This site on a PTS EIIB type-1 domain-containing protein from Gammaproteobacteria poses a mixed chemical problem: an exposed strand edge offers backbone hydrogen bonds, while the hydrophobic patch beside it is bordered by lysines and arginines. All structures and binding effects here are model predictions, not experimental findings.

Target sequence: MSNTLNNLDTAFLQSLAAALGETQNINSIDACLTRLRISVENTNKVDQEQLKQLGAQGVVVLADCIQVIFGKESDAIKSRLQHWITNPSTTILAEKVLRAYGGKENIAELDACLTRLRVKINDLSRVDQEQLKELGAKGVVVIGTSVQSIFGPSSNTLKTQLETIIN

Starting minibinder: NDNLPVSISLDFLPSEAEMVAYTLLDIAKEDPSNRTFKSIMKTVKEYAPKYKAFREVYKLLEKEYKKYLNQ

The two are predicted to dock like this:
């Protein structure tokens, strides 16, 4: 199994949130060098076995707080989970858009302007243009290996979300 | 003669027509080539009967294409 901590994608974050009792159970997230400290509404909703399957080296449950030992990736996990909780629909959309472009390895350059993403692609055959339109692109213009997807005013926000996922 | 392939596929609501039309103009201005202008102008002309913004943008594209041809 590849190390789940190497790929902090939407599937990992969804599973992590589910293991914590879903987003409505999570009050706050903090991190230190080796672990997350998560304040929850109900610790009985926390699935400790799933946390271990996601890569936690240990789980400590206190009254209304859990500590999940992820090691040195703890700060990255906090940042991604906090962002995902704050903007779950935007993060989910960005992940689907990334897959429609053929994945992060298919993207050579990523940019945006007022109304569109400008994405330079390695392999155009991996780009699902119909899916881009279903995900909200009002048009897709391909010029050589440049795929310009007209997402409208949300294009810069979407670019930022994509950059977060790719890094 | 530019060999870069150009394709255009649109799916927008009537309220989005102006944004889409003017975005196509901007794309042509940023990546000018004979193929790009002809492809975008053909698409814009197809939508012009239905949308005023596409009629306006077609006229602007004609001006930009003439500038491109005279450079």
């Amino acid at each position: 199994m590849s190390n789940t901590l190497n790929n902090l994608d939407t599937a990992f974050l969804q599973s992590l949130a589910a293991a914590l009792g879903e987003t409505q159970n999570i009050n706050s997230i903090d991190a230190c060098l080796t672990r997350l400290r998560i304040s929850v509404e109900n610790t009985n909703k926390v699935d400790q076995e799933q946390l271990k399957q996601l890569g936690a080296q240990g789980v400590v449950v206190l009254a209304d707080c859990i500590q999940v030992i992820f090691g040195k990736e703890s700060d990255a996990i906090k940042s991604r989970l906090q962002h995902w909780i704050t903007n779950p629909s935007t993060t989910i959309l960005a992940e689907k858009v990334l897959r429609a472009y053929g994945g992060k390895e298919n993207i050579a350059e990523l940019d945006a302007c007022l109304t569109r993403l400008r994405v330079k692609i390695n392999d155009l055959s991996r780009v699902d243009q119909e899916q881009l339109k279903e995900l909200g692109a009002k048009g897709v213009v391909v010029i050589g290996t440049s795929v310009q997807s007209i997402f409208g005013p949300s294009s810069n926000t979407l670019k930022t979300q994509l950059e977060t996922i790719i890094n | 003669n530019d060999n870069l392939p150009v394709s255009i596929s649109l799916d927008f609501l009537p309220s989005e027509a102006e944004m889409v039309a003017y975005t196509l103009l901007d794309i042509a201005k940023e990546d000018p080539s004979n193929r790009t202008f002809k492809s975008i102008m053909k698409t814009v002309k197809e939508y012009a009967p239905k949308y005023k913004a596409f009629r306006e943008v077609y006229k602007l594209l004609e001006k930009e294409y003439k500038k491109y041809l005279n450079q």

Below, residues numbered above 100 are the target's and the rest are the binder's. The starting binder's strand and preceding loop paired with the target backbone between Lys138 and Gly144, while its first helix lay across Thr115, Arg116, Val141 and Ile150.

## Trial 1: Helix charges

Glu16→Ser, Ile27→Arg and Glu30→Gln were predicted to weaken binding greatly. No reliable pose emerged. The glutamates had formed salt bridges with Lys138 and Arg116, and Ile27 had rested against Arg116, Val141 and Gln148, so a much more positive helix may have suited this basic surface poorly.

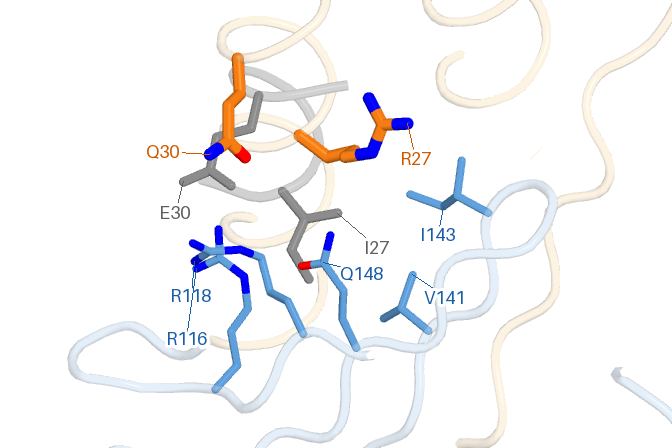
Ile27→Arg and Glu30→Gln near target Arg116 and Gln148, with old side chains gray, new ones orange and target residues blue. The close-ups each come from a single predicted structure, whose polar contacts are dashed; only those that persist from model to model count as bonds in the text.

## Trial 2: Loop and helix

Leu4→Asn, Asp26→Leu and Glu30→Lys scored far below the start. Leu4 had touched Gly144, while both acids lay near Arg116. The variant could not be placed confidently, leaving the responsible edit unclear.

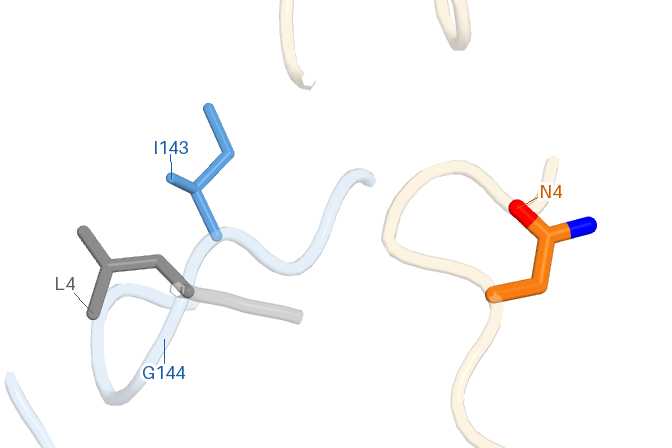
Leu4→Asn near target Ile143 and Gly144, overlaid on the earlier pose.

## Trial 3: Hydrophobic swaps

With Leu10→Met, Phe12→Met and Met19→Ile, predicted affinity fell sharply. Docking became uncertain. Leu10 and Phe12 had only grazed the target, but Met19 had nestled against Thr115, Ile150 and Gly152, a fit that branched isoleucine perhaps could not reproduce.

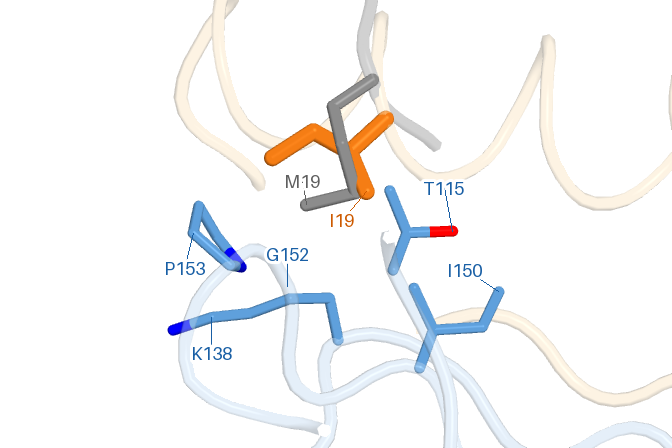
Met19→Ile near target Thr115, Ile150 and Gly152, overlaid on the earlier pose.

## Trial 4: Strand and helix

Ile8→Val, Glu16→Gln and Leu24→Thr came out behind in the prediction, without a dependable pose. Ile8 had covered Val141, with Leu24 nearby. Shortening both plausibly thinned the hydrophobic cover, and neutral glutamine could not keep the Lys138 salt bridge.

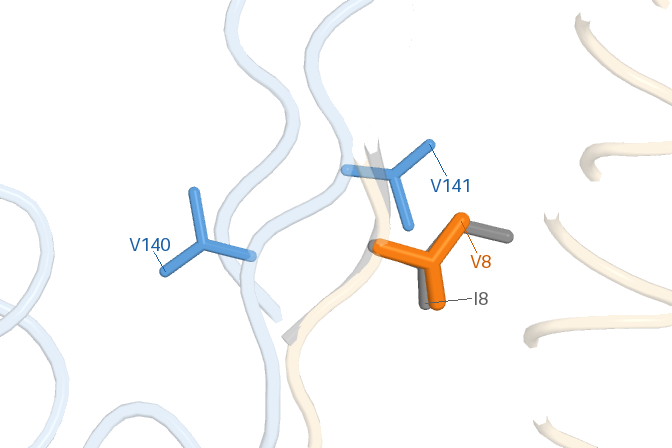
Ile8→Val beside target Val140 and Val141.

## Trial 5: Loop, strand and second helix

Leu4→Glu, Ser9→Ala and Thr36→Val were predicted to strengthen binding greatly, and all three were carried forward. In the loop, Glu4 reached Ile143 as well as Gly144. Ala9 gave up serine's hydrogen bond to Lys133 but still leaned on that residue and paired with the Val140 backbone. Val36, in the second helix, settled against Ile143, which threonine had only brushed.

Elsewhere, Thr23 gained contact with Arg116, Leu24 met Ile150 and Glu30 hydrogen-bonded to Gln148, while Asp11 left Lys133. Replacing a hydroxyl with a methyl beside hydrophobic Ile143 is an attractive explanation, though no edit was tested alone.

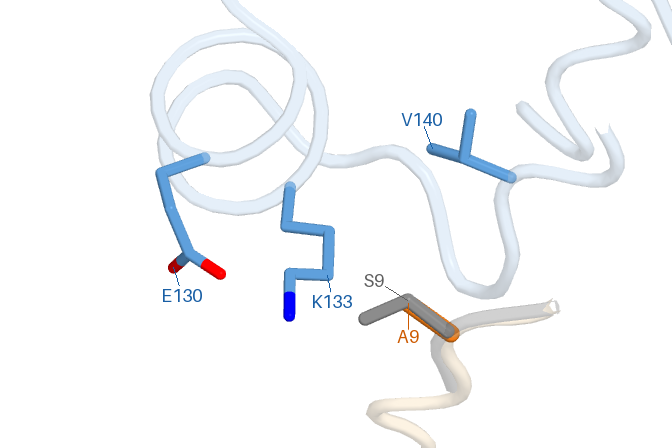
Ser9→Ala beside target Lys133 and Val140.

## Trial 6: Around the strand's end

Asp11→Glu, Phe12→Gly and Met19→Thr scored far below the new best design so far and gave no trustworthy pose. Asp11 had bonded to the Lys138 backbone. Glycine next door may have loosened that segment, while threonine lacked methionine's reach toward Ile150.

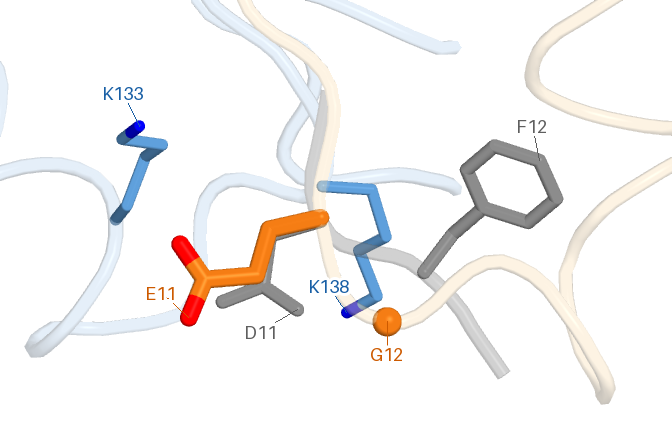
Asp11→Glu and Phe12→Gly near target Lys133 and Lys138.

## Trial 7: An amide and two leucines

Glu4→Gln, Ala9→Leu and Ile27→Leu were computed to be strongly unfavorable. Gln4 lost the Ile143 contact, Leu9 added Gln129, Leu27 kept isoleucine's partners, and Asp11 regained Lys133. These modest shifts do not explain so large a drop.

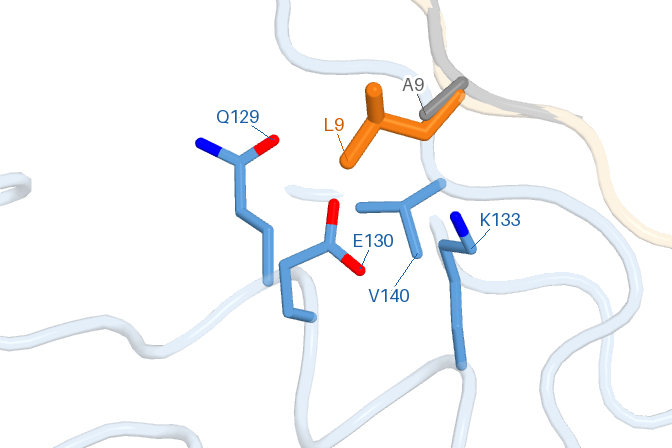
Ala9→Leu beside target Gln129 and Lys133.

## Trial 8: Aromatics and a lysine

Predicted affinity fell steeply with Pro5→Phe, Thr23→Trp and Asp26→Lys. No clear pose remained. Pro5 had paired with Gly144, and Thr23 had hydrogen-bonded to Thr115. Tryptophan may have crowded the helix face, and Lys26 may have repelled Arg116.

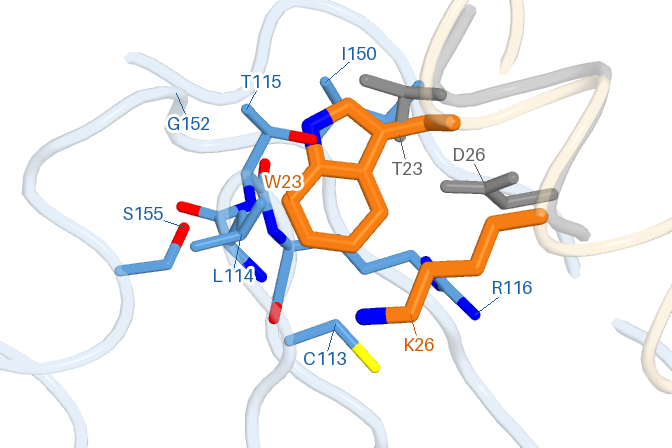
Thr23→Trp and Asp26→Lys near target Thr115 and Arg116, overlaid on the earlier pose.

## Trial 9: Charge and polarity

Ala9→Met, Glu16→Lys and Thr23→Ile came out far behind in the prediction. The new contacts were unresolved, but likely costs were reversing the charge facing Lys138 and removing the hydroxyl available to Thr115.

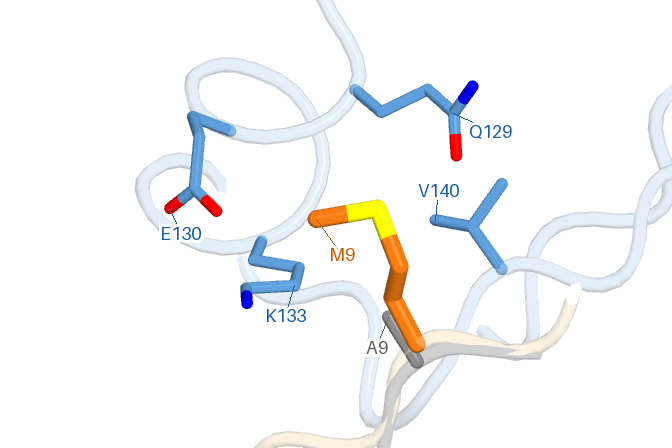
Ala9→Met beside target Gln129 and Lys133.

## Trial 10: A proline and two aspartates

Pro5→Ile, Asp11→Ser and Asp26→Glu were predicted to weaken binding severely, and the placement was unreliable. Pro5 and Asp11 had held opposite ends of the strand pairing, at Gly144 and Lys138. Those bonds used backbone atoms, so altered backbone preferences might have been involved.

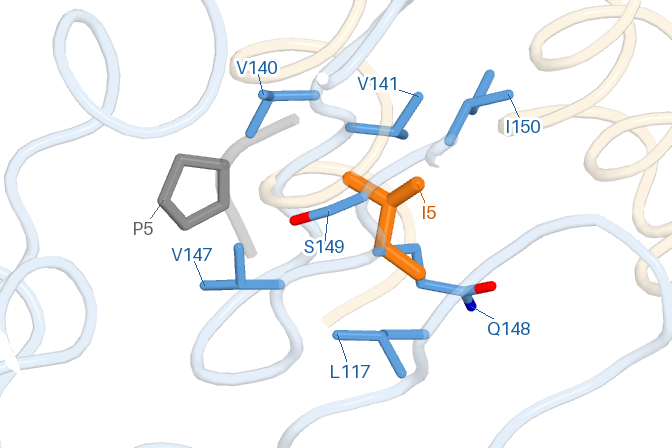
Pro5→Ile overlaid on the earlier pose, with target Val141, Val147 and Gln148 drawn.

## Trial 11: Strand and two helices

Ala9→Asn, Val20→Tyr and Asn34→Glu scored far below the best design so far, with no convincing pose. Ala9 had lain against Lys133, Val20 had skimmed Lys138, and Asn34 had no lasting target contact. Tyrosine's bulk possibly disturbed how the first helix sat.

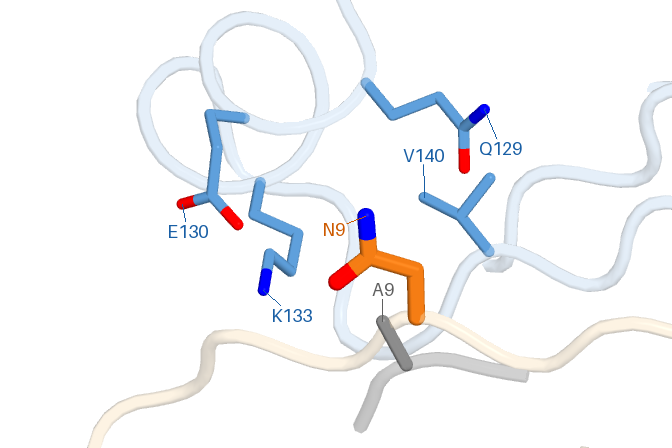
Ala9→Asn near target Lys133 and Val140, overlaid on the earlier pose.

## Trial 12: An amide and two phenylalanines

The combination of Ala9→Asn, Met19→Phe and Tyr58→Phe was computed to be highly unfavorable. Its binding mode was unclear. Tyr58, in the third helix, had no steady target partner, so suspicion fell more on asparagine in the strand or a rigid ring replacing flexible Met19.

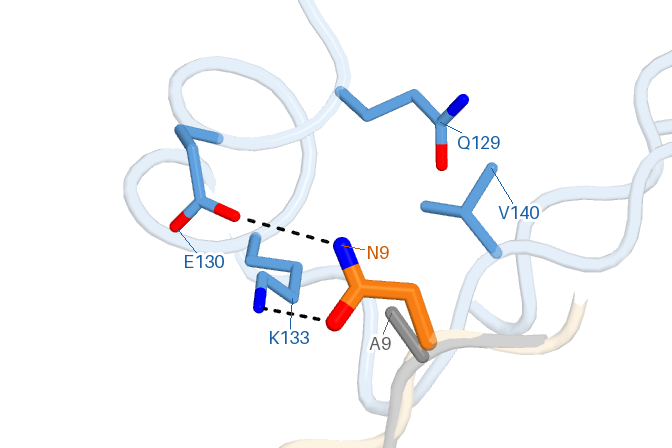
Ala9→Asn beside target Glu130 and Lys133.

## Trial 13: Size and polarity

Phe12→Tyr, Met19→Gln and Leu24→Trp brought a large fall in predicted affinity and left no firm pose. Met19 and Leu24 had both touched Ile150, which may have accommodated a polar amide or a bulky indole poorly.

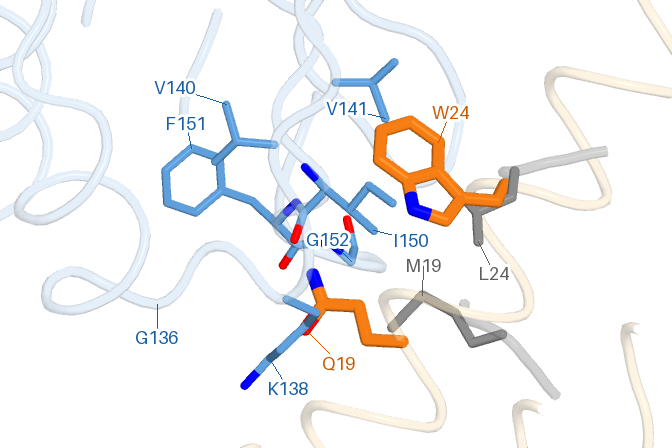
Met19→Gln and Leu24→Trp near target Val141 and Ile150, overlaid on the earlier pose.

## Trial 14: Serine, isoleucine and proline

Ala9→Ser, Val20→Ile and Asn34→Pro finished far behind in the prediction, with uncertain docking. Serine had already fitted beside Lys133 in the starting design, so proline distorting the second helix, or extra bulk at position 20, seemed likelier causes.

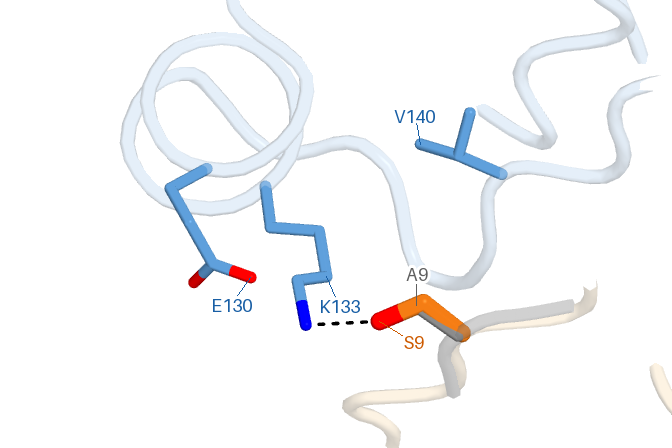
Ala9→Ser beside target Lys133 and Val140.

## Trial 15: Strand start and helix end

Val6→Tyr, Ser7→Thr and Glu30→Ala were predicted to weaken binding considerably. No dependable complex appeared. Ser7 had paired with Val142, and enlarging it and its neighbor may have upset that pairing. Alanine also removed the carboxylate that had engaged Arg116, Arg118 and Gln148, at an unknown cost.

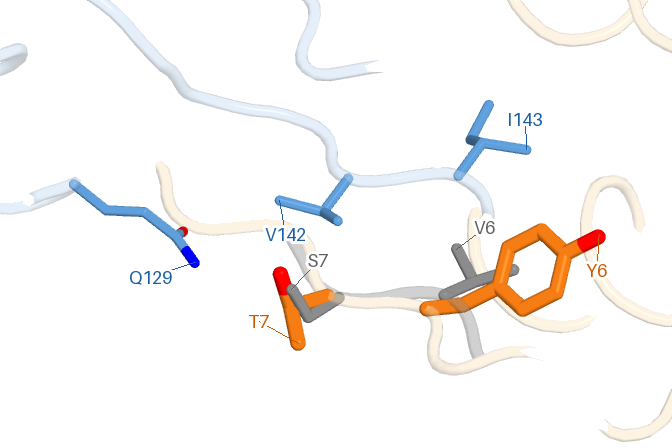
Ser7→Thr and Val6→Tyr near target Val142 and Ile143.

## Trial 16: Two glutamates and a ring

Glu4→Asp, Phe12→Tyr and Glu30→Val scored far below the best design so far, and the pose was unresolved. Shorter aspartate might have missed Ile143, and valine could not form salt bridges, but these effects could not be separated from the tyrosine's.

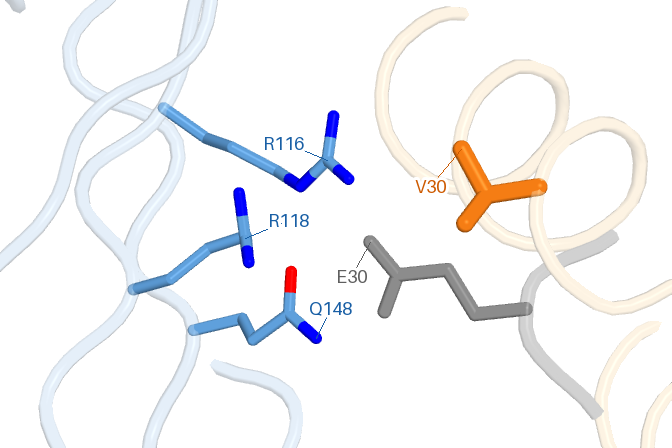
Glu30→Val near target Arg116, Arg118 and Gln148, overlaid on the earlier pose.

## Trial 17: Arginines and a glycine

Ser7→Arg, Leu24→Gly and Arg35→Gln were computed to be very unfavorable, with no credible placement. Glycine removed the side chain touching Ile150 and probably destabilized the helix, while Arg7 added bulk opposite Val142. Arg35 had made no consistent target contact.

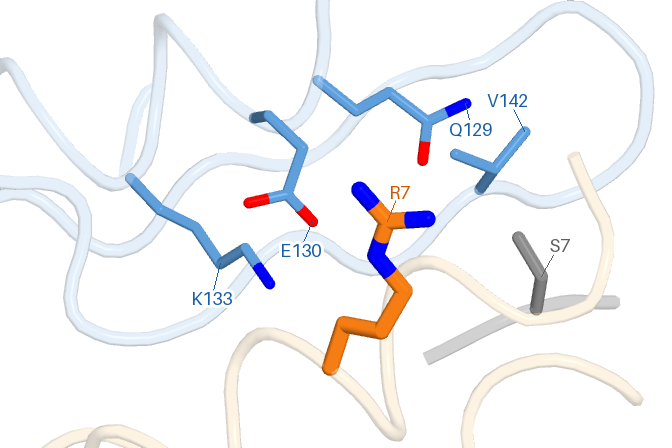
Ser7→Arg near target Gln129 and Val142, overlaid on the earlier pose.

## Trial 18: Serine, lysine and leucine

With Ala9→Ser, Glu30→Lys and Met41→Leu, predicted affinity rose, and the edits were kept. Ser9 restored the hydrogen bond to Lys133. Lys30 traded glutamate's salt bridges and hydrogen bond for contact with Cys113, despite the like charge of nearby Arg116. Neighboring Asp31 took over Arg118 and Gln148, which may have compensated, while Leu24 lost Ile150.

Position 41 had no steady target contact before or after, so any effect was presumably indirect. Ser9 and Lys30 had each appeared in losing combinations, a reminder that a group's result is no verdict on each member.

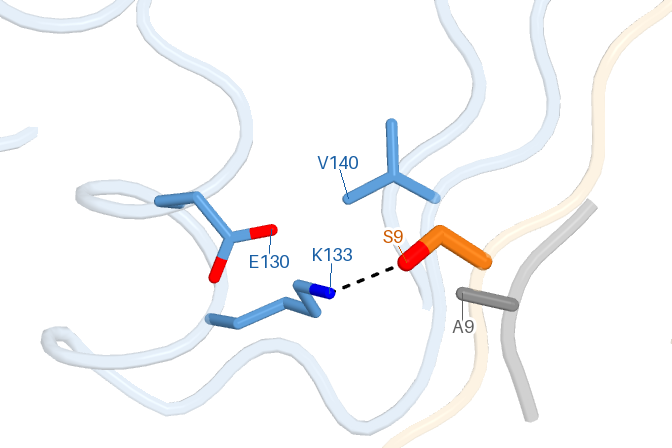
Ala9→Ser near target Lys133 and Val140, with the old binder overlaid on the new pose.

## Trial 19: Along the strand

Ser7→Gln, Leu10→Lys and Leu13→Tyr came out far behind the updated design in the prediction, lacking a reliable pose. Ser7 had paired with Val142, whereas the leucines had made little or no target contact. The edits may have unsettled the strand and the loop after it.

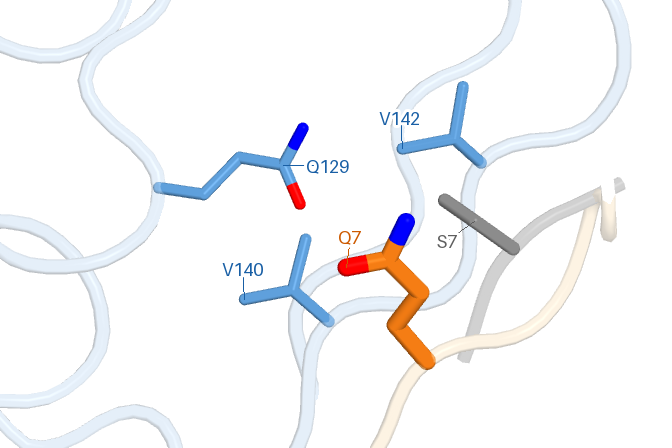
Ser7→Gln near target Gln129 and Val142, overlaid on the earlier pose.

## What the predictions favor

The overall best design came from trial 18. It scored far above the start, with a confidently modelled interface, and carried Leu4→Glu, Glu30→Lys, Thr36→Val and Met41→Leu.

Final sequence: NDNEPVSISLDFLPSEAEMVAYTLLDIAKKDPSNRVFKSILKTVKEYAPKYKAFREVYKLLEKEYKKYLNQ

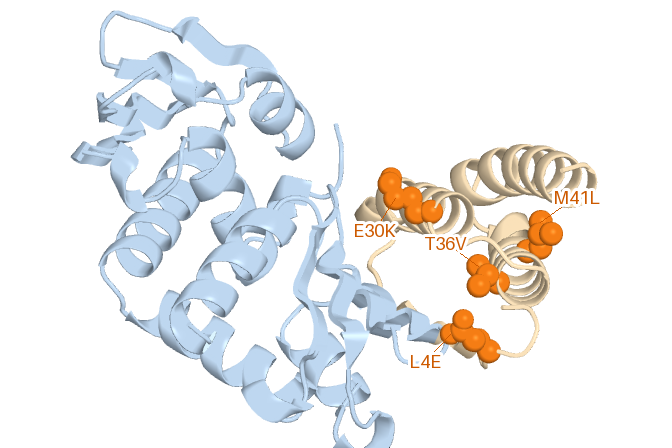
The final complex, with the target pale blue, the binder pale orange and side chains that differ from the start as orange spheres.

The predictions favor backbone pairing from binder positions 5, 7, 9 and 11 to target Gly144, Val142, Val140 and Lys138, with small side chains at 7 and 9. They also favor moderately sized hydrophobic cover: Ile8 and Ile27 on Val141, Val6 and Val36 on Ile143, and flexible Met19 on Ile150. Around that patch, Thr23 offers a hydroxyl to Thr115, and acids at 16, 26 and 31 meet Lys138, Arg116 and Arg118. Position 30 can carry either charge in a suitable context.

Changes to avoid include replacing Met19, removing the acid at 16, enlarging positions 7 or 23, going beyond alanine or serine at 9, and markedly resizing Leu24. Each was tried only alongside other edits, so these are predicted tendencies rather than isolated effects.